User: The target is a BLUF domain-containing protein from Brevundimonas: MLYRVIYAAEALGATGTSVLSLAQILGVSERNNARDEITSRMLIHAGQVLQAAEGQRGDLDRLQKRLMADPRLGDLRILSDRPIISRSFTETMGLRRLSRGVADAVLAGRPLWELSPSQAEALLDDSSQPLSAVA

The starting binder is a nanobody: EVQLVESGGGLVQPGGSLRLSCTTSTSLSNIVMNGWYRQAPGKQRELVASITSDGTTAYADSMKGRFTISRDNARNTVFLEMNNLTTEDTAVYYCNAKVLESPTLESSYWGQGTQVTVSS

Here is the predicted structure of the unmutated complex.
């Protein structure tokens, strides 16, 4: 049975100031996700991380243990953990950054962990600019 | 709530060594991970070293080979041994503990910090 889990955390120290640095640090987790057949999408905003991950229970439980043991993350919260019929993400790690206009409209200064599960899913599905190409 | 108290900071000359201690109010077996972080004036707090409950260590690249994290379960104490210090190591050093409060919440607890100053 497939599940989707939504995590929120604070990125600690220098990791919280660079989205590219955080993505590079989490790259080992992305390779583990590929091995464990986990699809996920991550949104980074104002030193905070929001991630949805999809997969089988045992694989997601291993991911959670890795996230909880990561010294670059603090105050980890599970916002949602529910069964799903099919995956919504195709990427093992779809990294996104929230644009300032969207952040102002949706968050109004609130932290990402105050989002409802449906708001979190909408932000992760929304067309925030992918952290992708170097010019 | 977990309380952390750092000690062992002070003034040291370049090339010198210091050993920082962090005493916890709970058994180290209740802590998923301990860490040392530092913050220099005008900079963001950065990871220095971490140690998990099973003894696995990690270091920031700039500290590798100079710093050693360890723990003493009998004394509920985590140590940071710092060697070959330079003026760039001047900062307030903070101890951190990660505790699993429930299946859905992991909390971080911080000490108040100990000053390390490296100058001639």
């Amino acid at each position: 049975m497939l599940y989707r889990v939504i995590y929120a955390a604070e990125a600690l120290g220098a990791t919280g100031t660079s989205v590219l640095s955080l993505a590079q640090i989490l790259g080992v987790s992305e390779r583990n996700n590929a091995r464990d057949e986990i699809t996920s999408r991550m949104l980074i905003h104002a030193g905070q991380v929001l991630q949805a991950a999809e997969g089988q229970r045992g694989d997601l439980d291993r991911l959670q243990k890795r996230l909880m043991a990561d010294p670059r993350l603090g105050d980890l919260r599970i916002l949602s953990d529910r069964p799903i019929i099919s995956r919504s993400f195709t990427e093992t790690m779809g990294l996104r950054r929230l644009s300032r206009g969207v952040a102002d409209a949706v968050l109004a200064g609130r932290p990402l962990w105050e989002l409802s599960p449906s708001q979190a899913e909408a932000l992760l599905d929304d067309s925030s600019q992918p952290l992708s190409a170097v010019a | 709530e977990v309380q952390l108290v750092e000690s062992g900071g002070g003034l040291v000359q370049p090339g010198g060594s210091l050993r920082l201690s962090c005493t916890t109010s709970t058994s180290l077996s209740n802590i998923v991970m301990n860490g040392w972080y530092r913050q220099a004036p005008g900079k963001q707090r950065e990871l220095v070293a971490s140690i998990t409950s099973d003894g696995t260590t990690a270091y920031a690249d700039s500290m590798k080979g100079r710093f050693t994290i360890s723990r003493d379960n009998a004394r509920n104490t985590v140590f940071l041994e710092m060697n070959n210090l330079t003026t760039e190591d001047t900062a307030v050093y903070y101890c951190n503990a990660k505790v699993l409060e429930s299946p859905t919440l992991e909390s971080s607890y911080w000490g108040q910090g100990t000053q390390v100053t490296v100058s001639s």

Where do they meet?

Model: The binder's CDR3 runs along the target's strand from Gly74 to Ile78 and touches helical Met68. Its framework meets the target's loops at Leu12 and Pro71. Numbering is sequential along each chain, not by an antibody scheme. All structures and outcomes here are computed, and none has been measured.

User: In CDR3, Glu106 rests against the target's Met68 and pairs backbones with Leu76. Which way does arginine in place of Glu106 shift affinity?

Model: Upward, by the prediction, so it is carried forward. Arginine keeps those contacts and hydrogen-bonds to the target's backbone at Met68, Leu73 and Gly74, while the binder's Lys98 loses its bonds to Met68 and Asp70. Backbone carbonyls probably suit arginine's donors better than an acid.

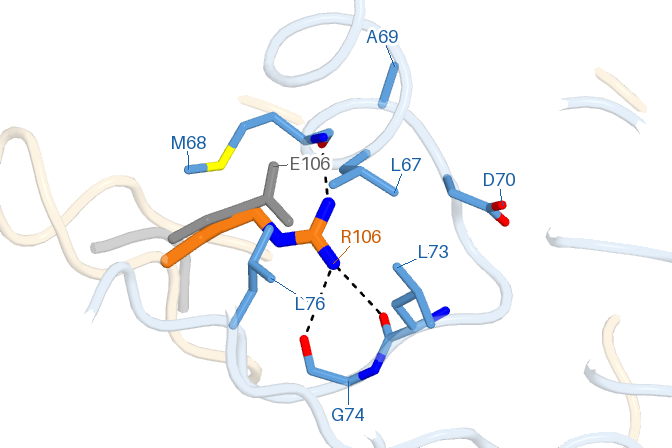
Arginine in place of Glu106 near the target's Met68, Leu73 and Gly74, with the old side chain gray, the new one orange and target residues blue. Dashes in these pictures mark polar contacts in a single prediction; the text follows the consensus of the predictions, so the two can differ.

User: Val32, in CDR1, makes no steady contact. Would you expect isoleucine in place of Val32 to loosen the hold?

Model: No, the modelled hold is about the same, and valine stays. Isoleucine only grazes the target's Met68, probably too lightly to matter.

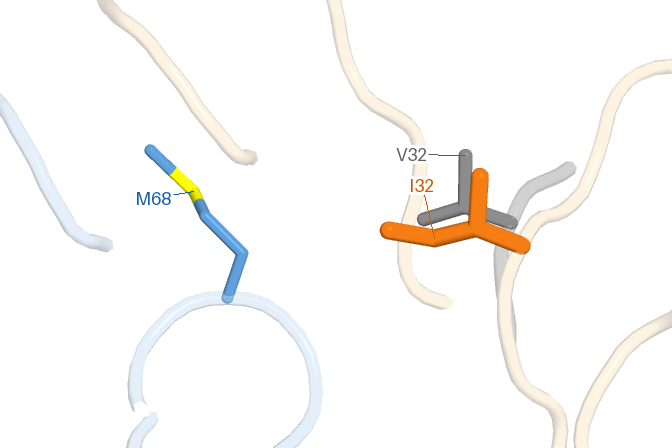
Isoleucine in place of Val32, with the target's Met68.

User: Ser107, in CDR3, brushes the target's Asp75. Does aspartate in place of Ser107 bring stronger binding?

Model: No, predicted binding is far weaker. The variant has no reliable placement on the target, so its contacts are unknown, but repulsion between the two aspartates is plausible.

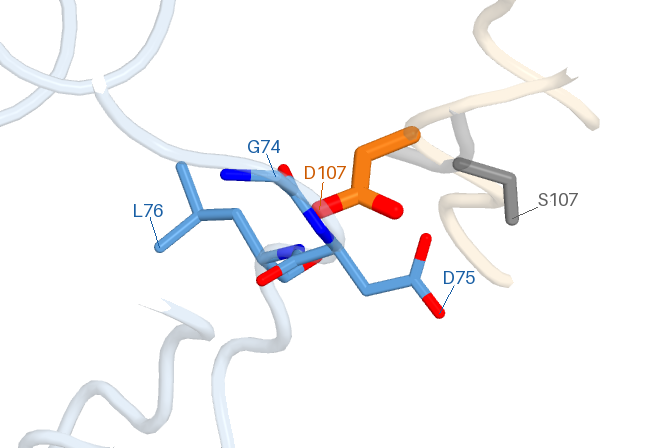
Aspartate in place of Ser107, laid onto the earlier design's pose beside the target's Gly74, Asp75 and Leu76.

User: Leu105, also in CDR3, lies against the target's Arg77. Where does tyrosine in place of Leu105 take affinity?

Model: Sharply upward in the prediction, making this the best design so far. Tyrosine packs against both Arg77 and Asp75 and hydrogen-bonds to Asp75. Its broad ring likely covers the strand better than leucine does.

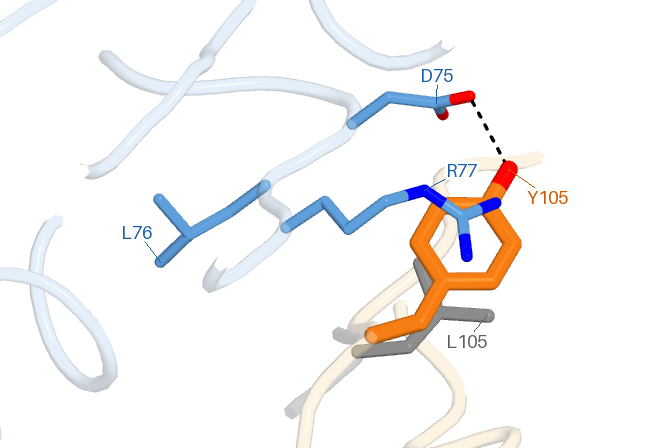
Tyrosine in place of Leu105, with the target's Asp75, Leu76 and Arg77.

User: Thr104, in CDR3, touches the target's Ile78 and pairs with its backbone. Would isoleucine in place of Thr104 loosen the hold?

Model: Yes, it is predicted to loosen, so threonine stays. Both interactions with Ile78 persist, and the contacts don't explain the loss.

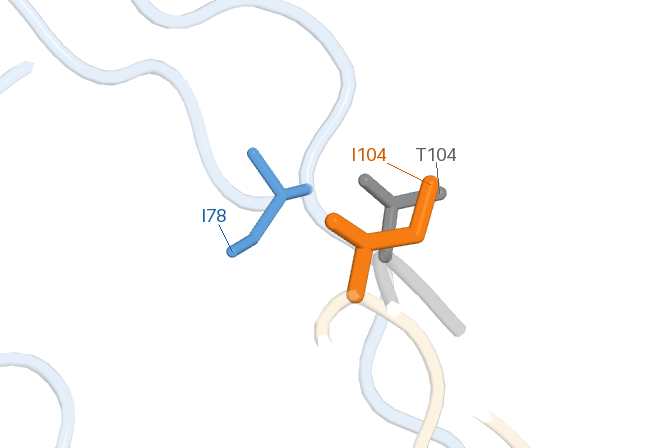
Isoleucine in place of Thr104, with the target's Ile78.

User: Back at Ser107, with its faint contact to the target's Asp75, does lysine in place of Ser107 strengthen binding?

Model: Yes, stronger binding is predicted, and lysine joins Tyr105 and Arg106 in the best design so far. It forms a salt bridge with Asp75, and the binder's Arg45 gains a backbone bond to the target's Gly13. Given aspartate's result, charge complementarity is the likely reason.

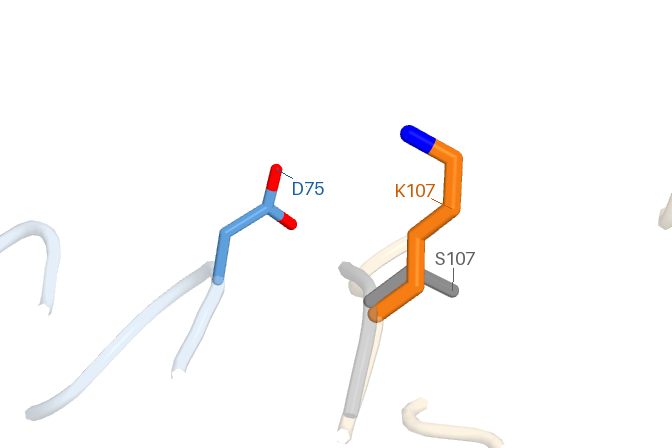
Lysine in place of Ser107, with the target's Asp75.

User: Tyr105 now covers the target's Asp75, Leu76 and Arg77 and hydrogen-bonds to Asp75. Which way does phenylalanine in place of Tyr105 move affinity?

Model: Neither way; predicted affinity is about level, and tyrosine stays. Phenylalanine loses the hydrogen bond but covers the same residues, suggesting that the ring matters more than the hydroxyl.

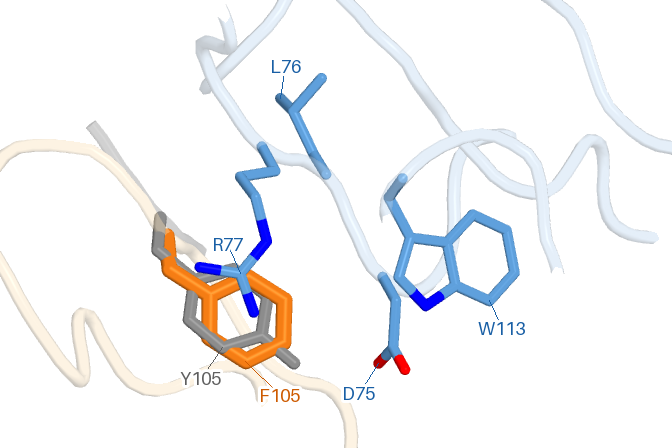
Phenylalanine in place of Tyr105, with the target's Asp75, Leu76, Arg77 and Trp113.

User: Would you expect valine in place of Tyr105, on that same stretch of strand, to loosen the hold?

Model: Yes, the computed hold is weaker. Valine touches only the target's Arg77, and the binder's Arg45 loses its bond to Gly13. Valine is probably too small to span the strand.

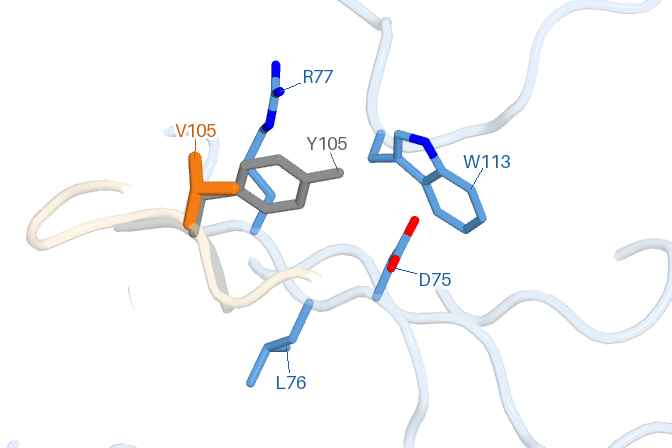
Valine in place of Tyr105, with the target's Asp75, Leu76, Arg77 and Trp113.

User: Does isoleucine in place of Tyr105 give stronger binding than the tyrosine does?

Model: No, predicted binding weakens. Isoleucine also reaches only the target's Arg77, and the same Arg45 bond disappears. With leucine and valine, this suggests that a greasy side chain cannot stand in for a flat ring.

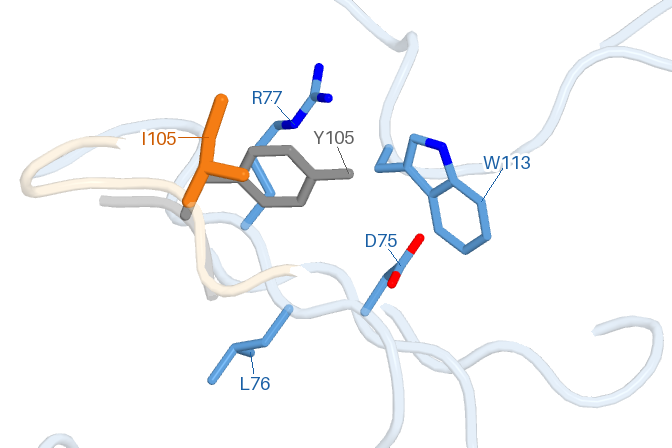
Isoleucine in place of Tyr105, with the target's Asp75, Leu76, Arg77 and Trp113.

User: Ser50, in CDR2, sits against the target's Pro71. How does asparagine in place of Ser50 shift affinity?

Model: Predicted affinity hardly moves, so serine stays. Asparagine also rests on Pro71, whose ring offers its amide no hydrogen-bonding partner.

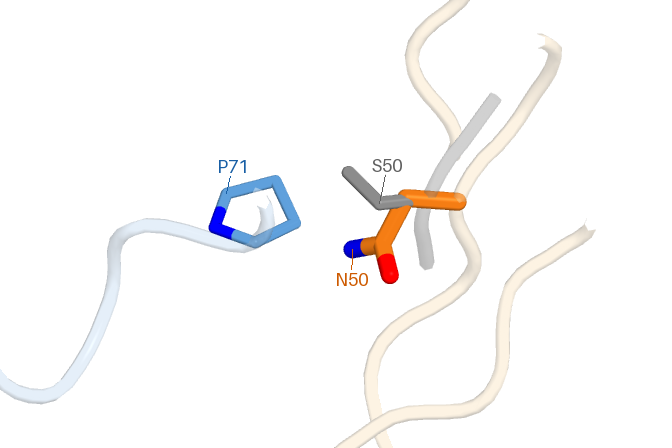
Asparagine in place of Ser50, with the target's Pro71.

User: Returning to the ring over the target's Asp75 to Arg77, would arginine in place of Tyr105 loosen the hold?

Model: Yes, the modelled hold is much looser. The new arginine loses Asp75 and Leu76 and lies against the target's Arg77. Repulsion between like charges probably compounds the loss of the ring.

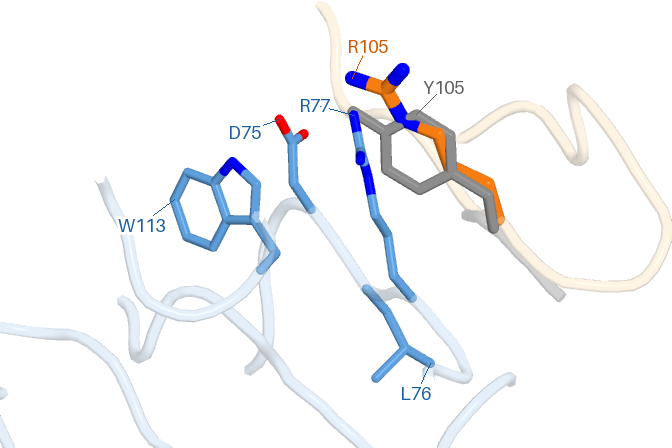
Arginine in place of Tyr105, with the target's Asp75, Leu76, Arg77 and Trp113.

User: Ser108, in CDR3, touches the target's Gly74, and its backbone hydrogen-bonds to Asp75. Does alanine in place of Ser108 strengthen binding?

Model: No, predicted binding roughly matches the best design so far, which keeps serine. Alanine preserves both contacts, so the hydroxyl seems dispensable. The binder's Arg45 loses its Gly13 bond here too, at no evident cost.

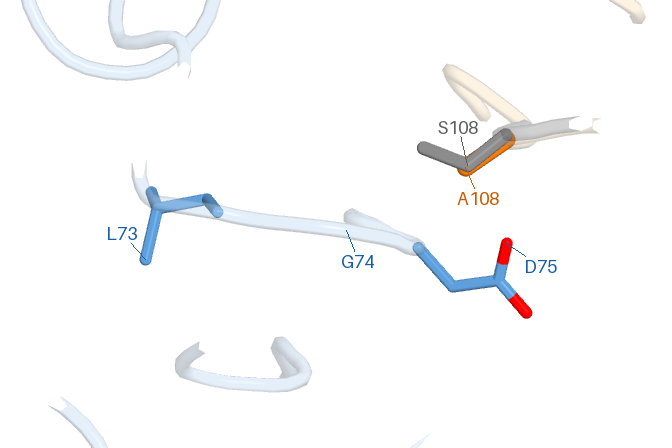
Alanine in place of Ser108, with the target's Leu73, Gly74 and Asp75.

User: Lys107 forms a salt bridge with the target's Asp75. Which way does arginine in place of Lys107 send affinity?

Model: Neither way in the prediction, and lysine stays. Arginine only skims Asp75, so a nearby positive charge may matter more than a particular salt bridge.

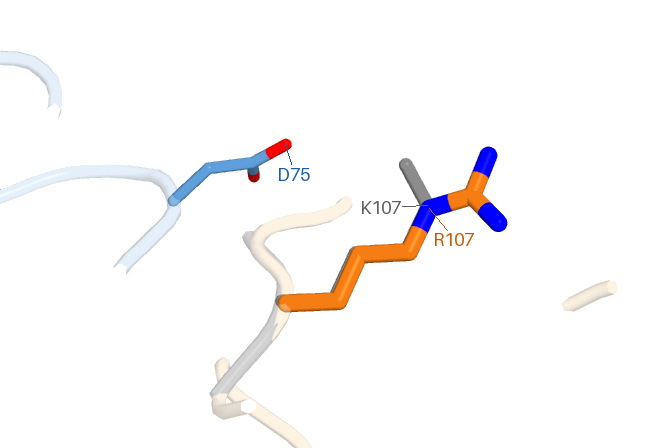
Arginine in place of Lys107, with the target's Asp75.

User: Would you expect proline in place of Tyr105, which lies across the target's strand, to loosen the hold?

Model: Yes, it is predicted to loosen greatly, and no dependable binding arrangement emerges. Proline removes the aromatic ring and may distort the backbone between binder residues 104 and 106, which both pair with that strand.

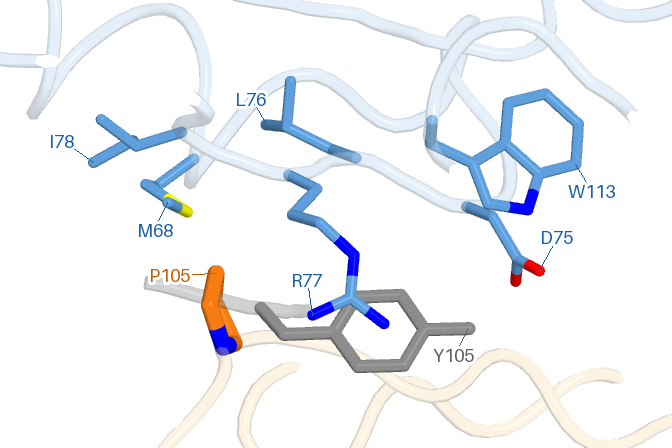
Proline in place of Tyr105, laid onto the earlier design's pose near the target's Met68 and Asp75 to Ile78.

User: Arg106 now hydrogen-bonds to the target's backbone at Met68, Asp70, Leu73 and Gly74. Does glutamine in place of Arg106 bring stronger binding?

Model: No, computed binding is far weaker. Of those bonds, glutamine keeps only the one to Met68, though backbone pairing with Leu76 survives. The binder's Lys107 also loses its salt bridge. Like glutamate, glutamine probably lacks the reach and the donors to serve this cluster of carbonyls.

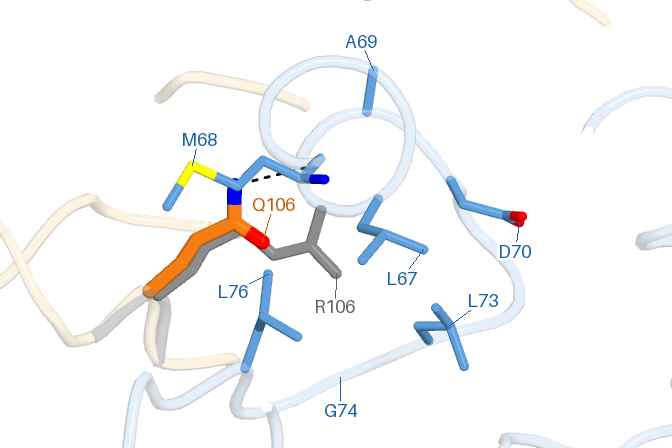
Glutamine in place of Arg106, with the target's Met68, Asp70, Leu73 and Gly74.

User: Which design comes out best overall?

Model: The one with Tyr105, Arg106 and Lys107, predicted to bind far better than the start: EVQLVESGGGLVQPGGSLRLSCTTSTSLSNIVMNGWYRQAPGKQRELVASITSDGTTAYADSMKGRFTISRDNARNTVFLEMNNLTTEDTAVYYCNAKVLESPTYRKSYWGQGTQVTVSS

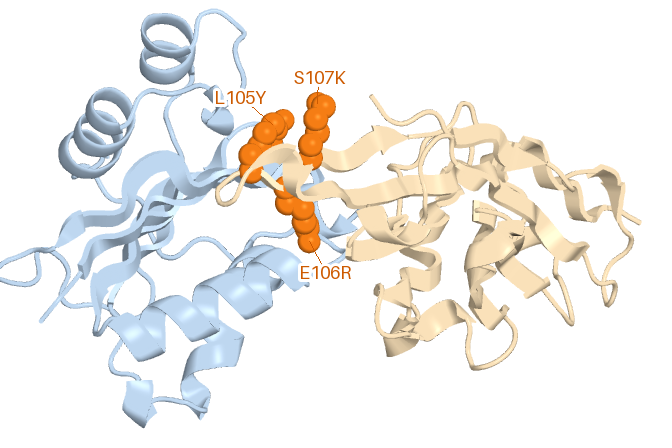
The final complex, with the target pale blue, the binder pale orange and side chains that differ from the start as orange spheres.

User: What does this target want from a binder?

Model: The predictions favor a CDR3 that pairs with the target's strand through the backbones of binder residues 104 and 106. They favor tyrosine or phenylalanine at 105 to cover Asp75 through Arg77, arginine at 106 to bond with the backbone around Met68 to Gly74, and lysine or arginine at 107 near Asp75.

The binder's Met33, Tyr37, Leu47, Ser50 and Trp110 add contacts around the target's Pro71 and Leu12, though only Ser50 is varied. The conservative replacements at 32, 50 and 108 make little difference.

The predictions disfavor isoleucine at 104, aliphatic side chains at 105, and glutamate at 106. They weigh heavily against proline or arginine at 105, glutamine at 106 and aspartate at 107.